User: The target is an antibiotic biosynthesis monooxygenase from Hyphomonadaceae.

Target sequence: MIGVTAKLEIQDGKQEEFEAIAKELVAKVNANEEGCLMYQLFKTQNSKTSYVFMEQYNSIDAIITHGKTEYFQAAQQKLGGCLAGAPVIEMHDLIG

Starting minibinder sequence: SKEIKKKYLNDMKELFEIFKGLGLKWIKEAEPKIEELIKEAENTDDDEVLEELLKVLIKIGNGF

In silico complex, binder last:
């Protein structure tokens, strides 16, 4: 079990575009990826432009599968114009 | 086993080619390090090299 958090800063004024792309991605991941146990987007409280994806995968193979999907690749191409900088991504071991 | 490690290395090389095609700035900046890690992983059985390569790939684009 592997947890992933991806913290994103979005360019001011592009939140609506970002959310539309990201919501579609979330729906496709949850519909198609059996090895992905949680995949949800949150907007950080008291923030104009900060978001976090909270994710859980059952294996490294599930993480690799996620990266190879066509809908993930399509979403990433569109999201590149919305991000203010590189995402901050961390991997976490399941403790409890 | 060597077969499982070779499979994962091939998977990570495939992911790298996919990510290069996205044209994202932070992926472009990471390309030299990823290429170095791939070359190192091809010449060693050290699990730490494969783990570092996976971490870098996840951090640039596979983690969301």
């Amino acid at each position: 079990m592997i947890g992933v958090t991806a913290k994103l800063e979005i360019q001011d004024g592009k939140q609506e575009e970002f959310e539309a792309i990201a919501k579609e991605l979330v729906a496709k991941v949850n519909a198609n990826e059996e090895g992905c146990l949680m995949y949800q987007l949150f907007k950080t409280q008291n923030s104009k432009t900060s978001y976090v994806f909270m994710e859980q995968y059952n294996s490294i193979d599930a993480i690799i599968t996620h990266g190879k999907t066509e809908y993930f690749q399509a979403a990433q191409q569109k999201l590149g114009g919305c991000l203010a900088g590189a995402p901050v991504i961390e991997m976490h071991d399941l403790i409890g | 086993s060597k077969e499982i490690k070779k499979k994962y290395l091939n998977d990570m090389k495939e992911l790298f080619e996919i990510f290069k095609g996205l044209g994202l700035k932070w992926i472009k900046e990471a390309e030299p390090k990823i290429e170095e890690l791939i070359k190192e992983a091809e010449n060693t059985d050290d699990d730490e090299v494969l783990e570092e390569l996976l971490k870098v790939l996840i951090k640039i684009g596979n983690g969301f």

All structures here are models, so every effect on binding is a prediction rather than a measurement.

What does Trp26Glu + Ile60Ala + Gly63Met do to the binder?

Reply: This mutant is predicted to strengthen binding and becomes the current lead. Binder Gly63, in the C-terminal loop, only grazes the target, whereas methionine packs against target Ile63 and Phe72. In binder helix 2, Glu26 gives up tryptophan's packing around target Leu83 and Pro87, while binder position 60 has no steady contact either way. The new hydrophobic packing plausibly helps, but this comparison cannot separate the edits.

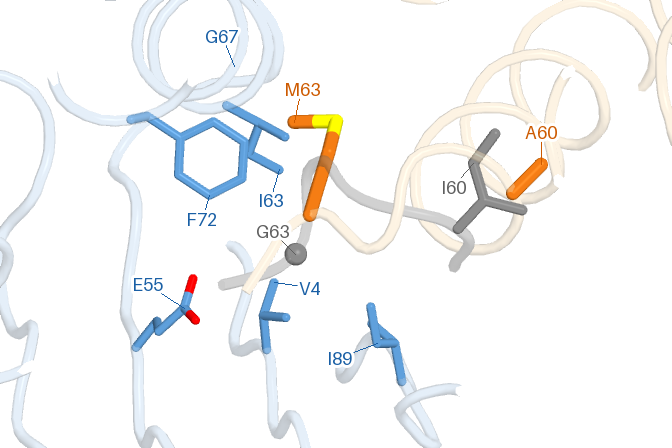
Gly63Met and Ile60Ala, with old side chains in gray, new ones in orange, and target residues including Ile63 and Phe72 in blue. Dashes in these pictures mark polar contacts in a single prediction; a bond that most other predictions lack is treated as absent in the text.

User: What about Met63Asp?

Reply: Predicted affinity is far lower, so Met63 stays. Methionine rests against target Ile63 and Phe72, but the aspartate mutant cannot be placed on the target with confidence. A likely reason is the cost of burying a charge against nonpolar side chains.

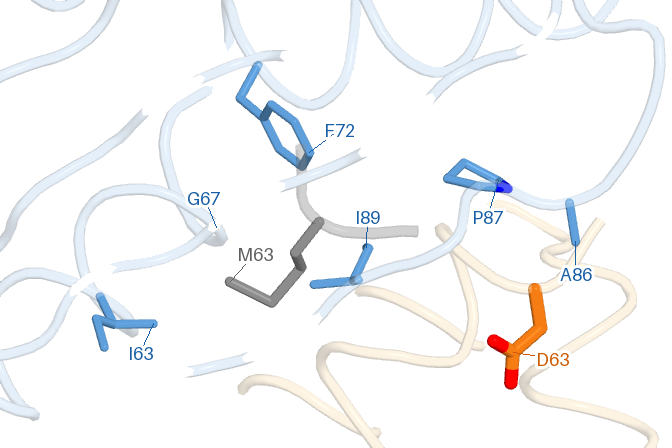
Met63Asp laid onto the current lead's pose, with target Ile63, Gly67 and Phe72.

User: How does Tyr8Thr fare?

Reply: It is predicted to stabilize the complex and is carried forward. In binder helix 1, tyrosine lies against target Ile60 and Asp61, while threonine forms a hydrogen bond to that aspartate. A short hydroxyl side chain seems to suit this acidic spot, even though binder Lys7 loses its salt bridge there.

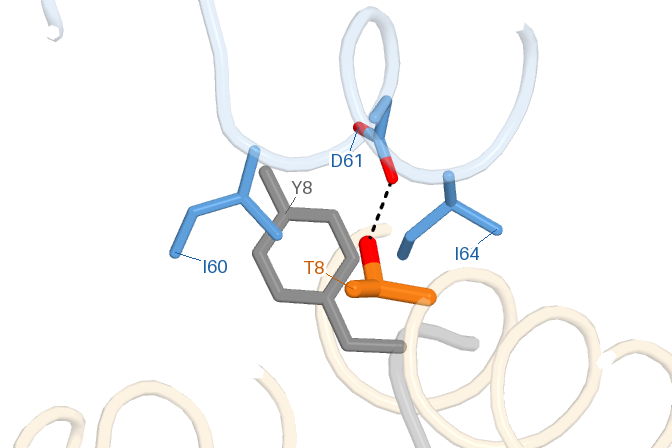
Tyr8Thr beside target Ile60, Asp61 and Ile64.

User: And Phe64Leu?

Reply: Predicted affinity is about the same, and the current lead keeps Phe64. This terminal residue sits among target Leu8, Leu25, Phe53, Phe72, Gln76 and Leu79. Leucine touches target Leu8, Phe53 and Pro87 and retains the backbone hydrogen bonds to target Tyr39 and His66. The pocket apparently accepts a sizeable hydrophobic group without requiring a ring.

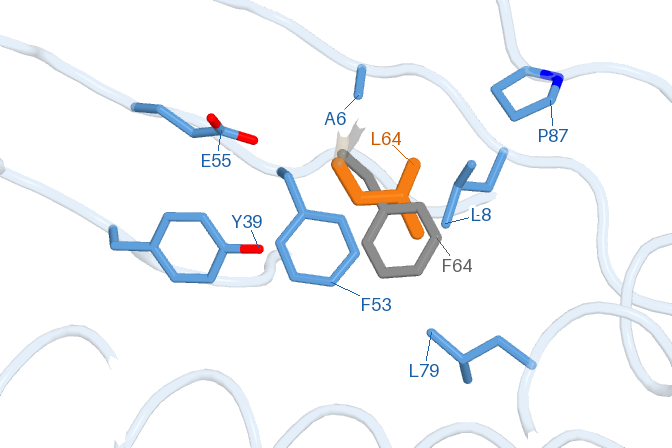
Phe64Leu among target Leu8, Tyr39, Phe53 and Pro87.

User: What happens with Met12Tyr?

Reply: The mutant is expected to be a weaker binder, so Met12 remains. Either residue reaches from helix 1 to target Ile64, but with tyrosine the hydrogen bond from binder Thr8 to target Asp61 disappears. Binder Leu15 and Leu54 also lose packing against target Lys68 and Met91, respectively. The rigid ring may nudge the helices out of position.

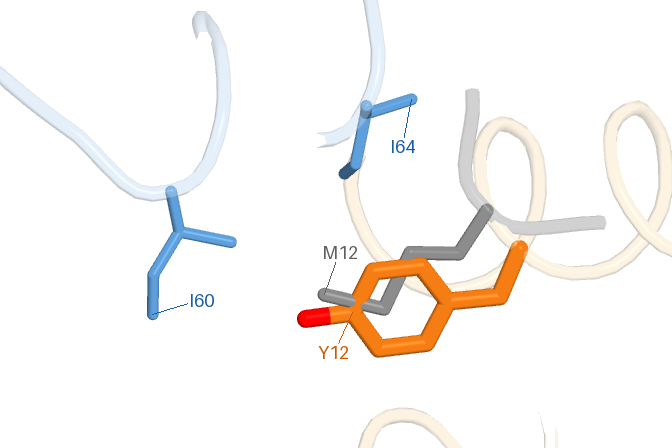
Met12Tyr next to target Ile60 and Ile64.

User: What is the effect of Asn62Gly?

Reply: Predicted affinity is higher, making this the current lead. Asparagine in the binder's terminal loop leans on target Pro87, which glycine only brushes. Binder Lys55 gains contact with target Met91, while binder Ile58 loses target Ile63. These contacts do not clearly explain the gain, though glycine's backbone freedom may help the loop settle.

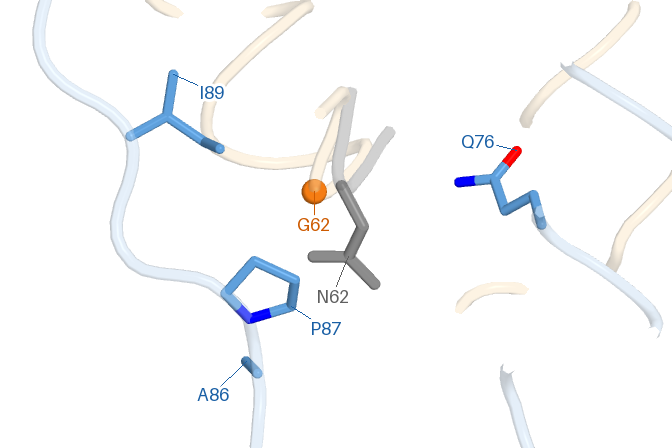
Asn62Gly with target Gln76, Pro87 and Ile89.

User: How does Thr8Ser compare?

Reply: It is predicted to weaken binding and is set aside. Serine preserves the hydrogen bond to target Asp61 but lacks the packing that threonine makes with target Ile60 and Asp61 in the current lead. That suggests threonine's methyl group matters alongside its hydroxyl.

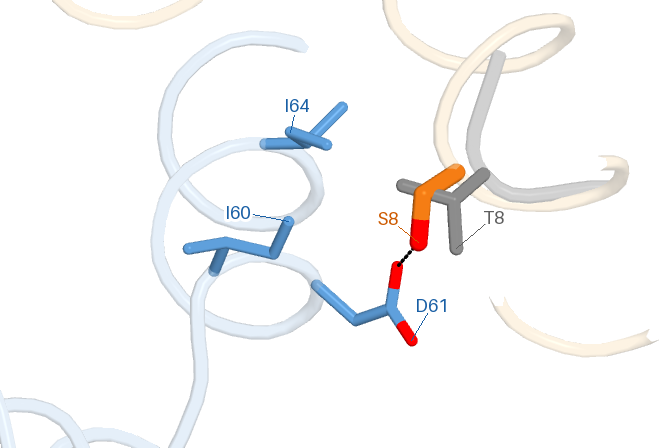
Thr8Ser near target Ile60, Asp61 and Ile64.

User: And Thr8Tyr, in this background?

Reply: Restoring tyrosine is predicted to destabilize the complex, so Thr8 stays. The ring contacts target Ile60 and Asp61, and binder Lys7 regains its salt bridge, but the hydrogen bond from position 8 is gone. Threonine seems to be preferred because it supplies both packing and a hydrogen bond.

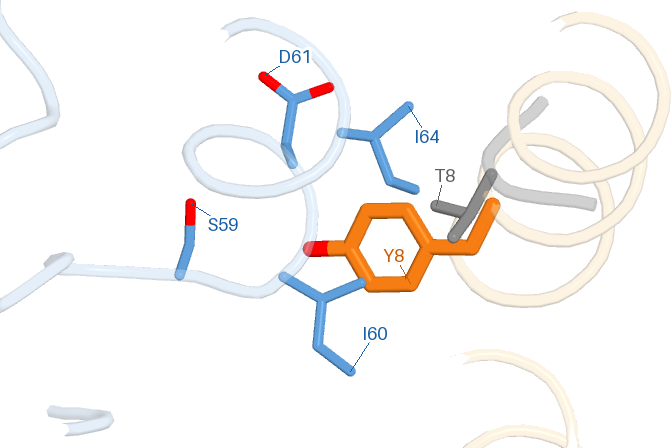
Thr8Tyr alongside target Ser59, Ile60, Asp61 and Ile64.

User: What does Glu26Trp do?

Reply: Predicted affinity is lower, and Glu26 is retained. Glutamate scarcely reaches target Ala86, whereas tryptophan lies against the target loop at Ala86 and Pro87. Meanwhile, binder Thr8 loses contact with target Ile60, and binder Lys55 with target Met91. Accommodating the large ring may cost a better fit elsewhere.

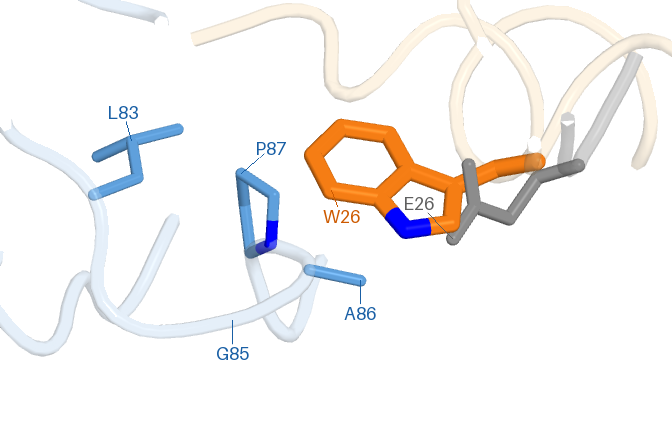
Glu26Trp by target Leu83, Gly85, Ala86 and Pro87.

User: What about Ile58Val + Gly61Ser + Phe64Trp?

Reply: This mutant is expected to be a much weaker binder, and none of its edits is kept. In binder helix 3, Val58 holds target Met91 but loses Ile89, and Ser61 keeps the backbone hydrogen bond to target Gln76. Binder Trp64 adds target Leu8 and Ala75 to the pocket contacts. Crowding or lost helix packing could be responsible, but no single edit can be blamed.

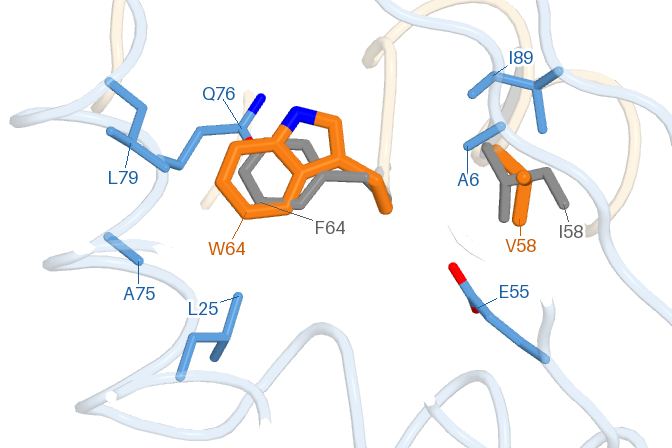
Phe64Trp and Ile58Val with target Leu25, Ala75, Leu79 and Ile89.

User: How does Ile18Tyr + Met63Ile + Phe64Asn turn out?

Reply: It is predicted to destabilize the complex greatly, so the current lead stands. Binder Tyr18 trades packing against target Lys68 for a hydrogen bond to target Gln77, and binder position 63 loses target Ile63. Binder Asn64 keeps its backbone hydrogen bonds but packs only against target Ala6. A polar amide in the hydrophobic pocket is a plausible cause, though the other edits may contribute.

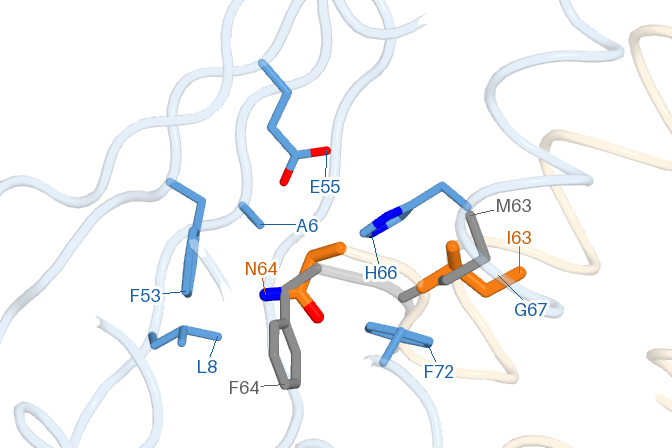
Phe64Asn and Met63Ile among target Ala6, Phe53, His66 and Phe72.

User: What does Phe64Gly do by itself?

Reply: Predicted affinity is far lower, so Phe64 remains. The backbone still bonds to target Tyr39 and His66, but this residue's packing against target Leu25, Phe53, Phe72, Gln76 and Leu79 vanishes. Those hydrogen bonds apparently cannot make up for an empty pocket.

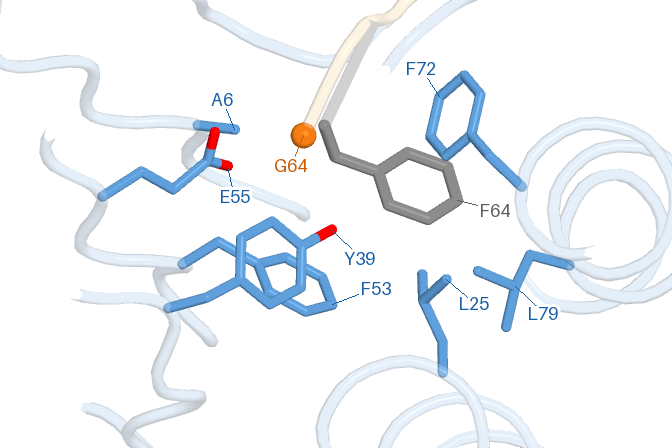
Phe64Gly with target Leu25, Tyr39, Phe53, Phe72 and Leu79.

User: And Leu24Ile?

Reply: Predicted binding is essentially unchanged, and Leu24 stays. In this binder loop, both isomers merely skim target Gln76, so moving the side chain's branch point probably has little to disturb.

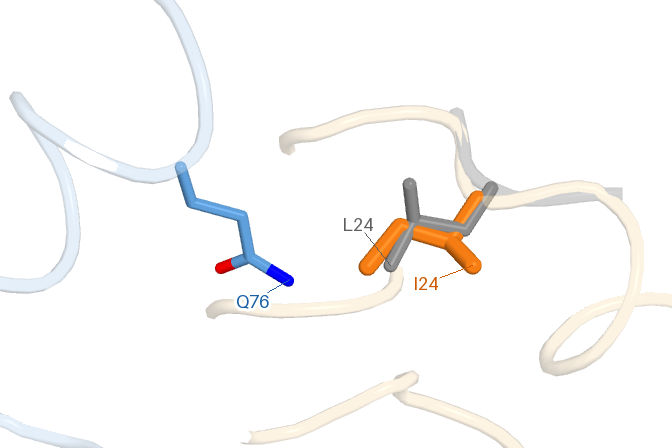
Leu24Ile beside target Gln76.

User: What happens with Met12Phe + Gly62Pro + Met63Ile?

Reply: Together they are predicted to weaken binding sharply and are not adopted. Binder Phe12 adds contact with target Ile60, and binder Pro62 meets target Phe72 and Gln76. However, isoleucine at binder position 63 only grazes the patch methionine occupies, and binder Thr8 loses its hydrogen bond to target Asp61. Proline may reshape the loop unfavorably, although its effect is not isolated.

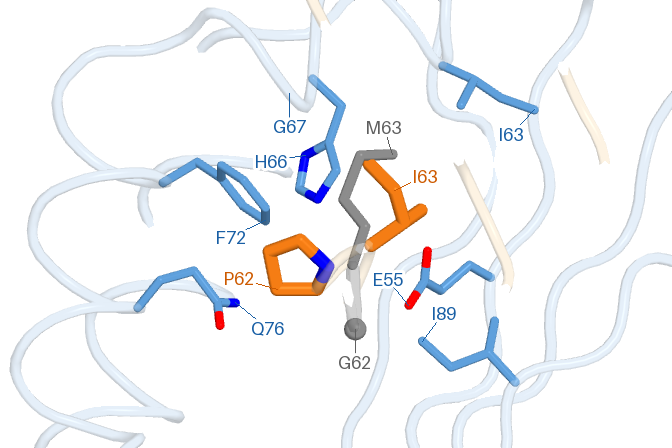
Met63Ile and Gly62Pro near target Ile63, Gly67, Phe72 and Gln76.

User: How about Thr8Asn + Met12Val + Met63Tyr?

Reply: Predicted affinity is much lower, leaving the current lead in place. Binder Tyr63 keeps methionine's contacts and adds hydrogen bonds to the target backbone at Ile63 and Gly67, and binder Val12 still touches target Ile64. Binder Asn8, though, loses threonine's packing and hydrogen bond. That loss fits the other position 8 mutants, but each edit's share is unknown.

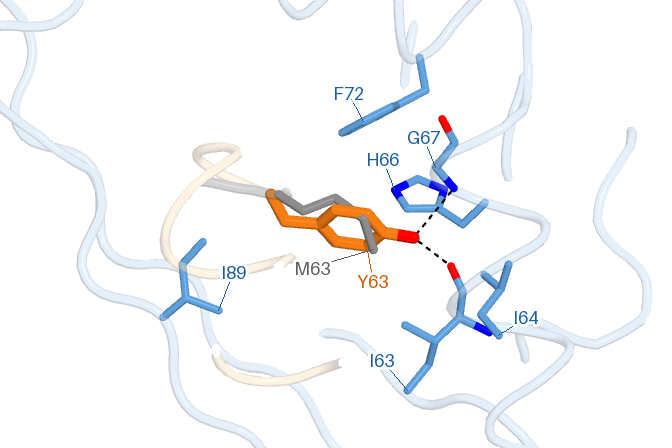
Met63Tyr with target Ile63, His66, Gly67 and Phe72.

User: What is the result of Gly61Asn?

Reply: This mutant is expected to be a weaker binder, so Gly61 is kept. At the end of binder helix 3, both residues make a backbone hydrogen bond to target Gln76, while binder Leu22 loses contact with target Gln77 in the mutant. The contacts explain little, but a side chain may fit poorly here.

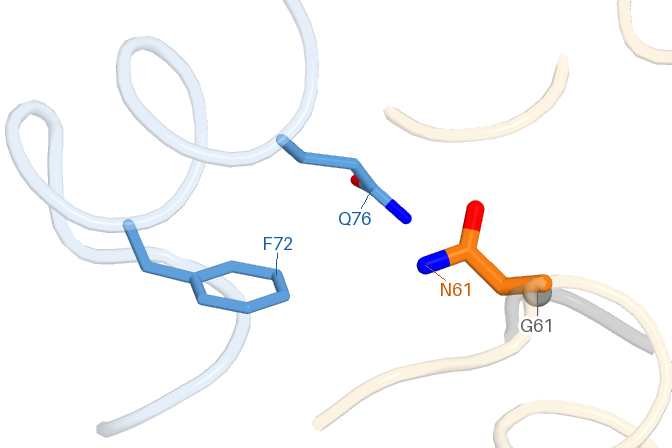
Gly61Asn next to target Phe72 and Gln76.

User: What about Leu24Gln?

Reply: The complex is predicted to be about as stable as before, and the edit is not carried forward. Leucine's glancing contact with target Gln76 gives way to no lasting contact at all. As with isoleucine, the result suggests this position contributes little to the interface.

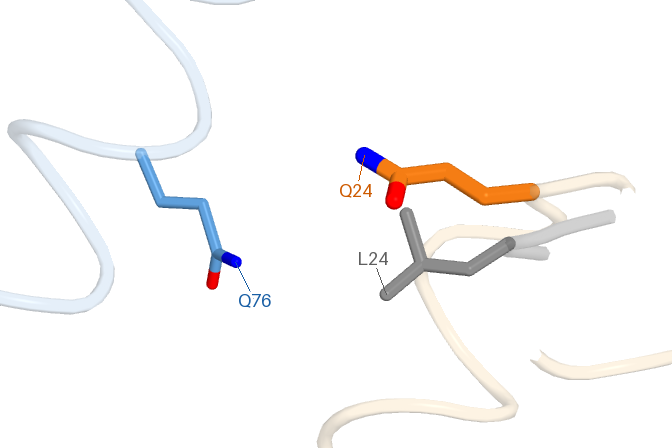
Leu24Gln near target Gln76.

User: And Phe64Asp?

Reply: It is predicted to destabilize the complex severely, so Phe64 stays. Aspartate retains the backbone hydrogen bonds to target Tyr39 and His66, but of the ring's packing partners only target Phe53 remains. A short, charged side chain probably underfills the pocket and pays heavily for shedding water.

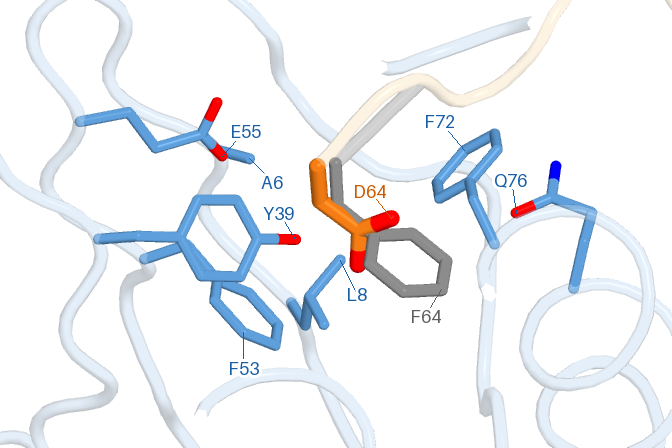
Phe64Asp among target Leu8, Tyr39, Phe53 and Phe72.

User: Which design comes out best overall?

Reply: The current lead, carrying Tyr8Thr + Trp26Glu + Ile60Ala + Asn62Gly + Gly63Met. Its predicted affinity is far higher than the starting design's, and its interface is modeled with confidence.

Final sequence: SKEIKKKTLNDMKELFEIFKGLGLKEIKEAEPKIEELIKEAENTDDDEVLEELLKVLIKAGGMF

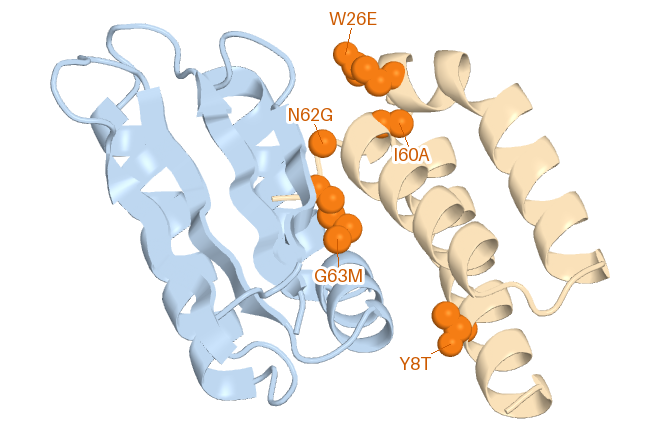
The whole final complex, with the target in pale blue, the binder in pale orange, and side chains that differ from the start as orange spheres.

User: What does this target want from a binder?

Reply: The predictions favor a hydrophobic C-terminal anchor. Binder position 64 suits phenylalanine or leucine in the pocket around target Phe53, with its backbone bonded to target Tyr39 and His66. Methionine at binder position 63 covers target Ile63, Gly67 and Phe72, and glycine is preferred to asparagine at binder positions 61 and 62.

In helix 1, they favor Thr8, which both packs and hydrogen-bonds at target Asp61, and methionine over tyrosine at position 12. Binder Asp11 and Glu14 form salt bridges with target Lys68, and binder Leu15, Ile18, Leu22, Leu54 and Ile58 add nonpolar packing, although no mutant tests these individually. Binder position 24 tolerates both isoleucine and glutamine.

The predictions argue most strongly against aspartate at binder position 63 or 64 and glycine at 64. They also disfavor tyrosine at 8 or 12 and tryptophan at 26, where a large ring touches the target but other contacts are lost.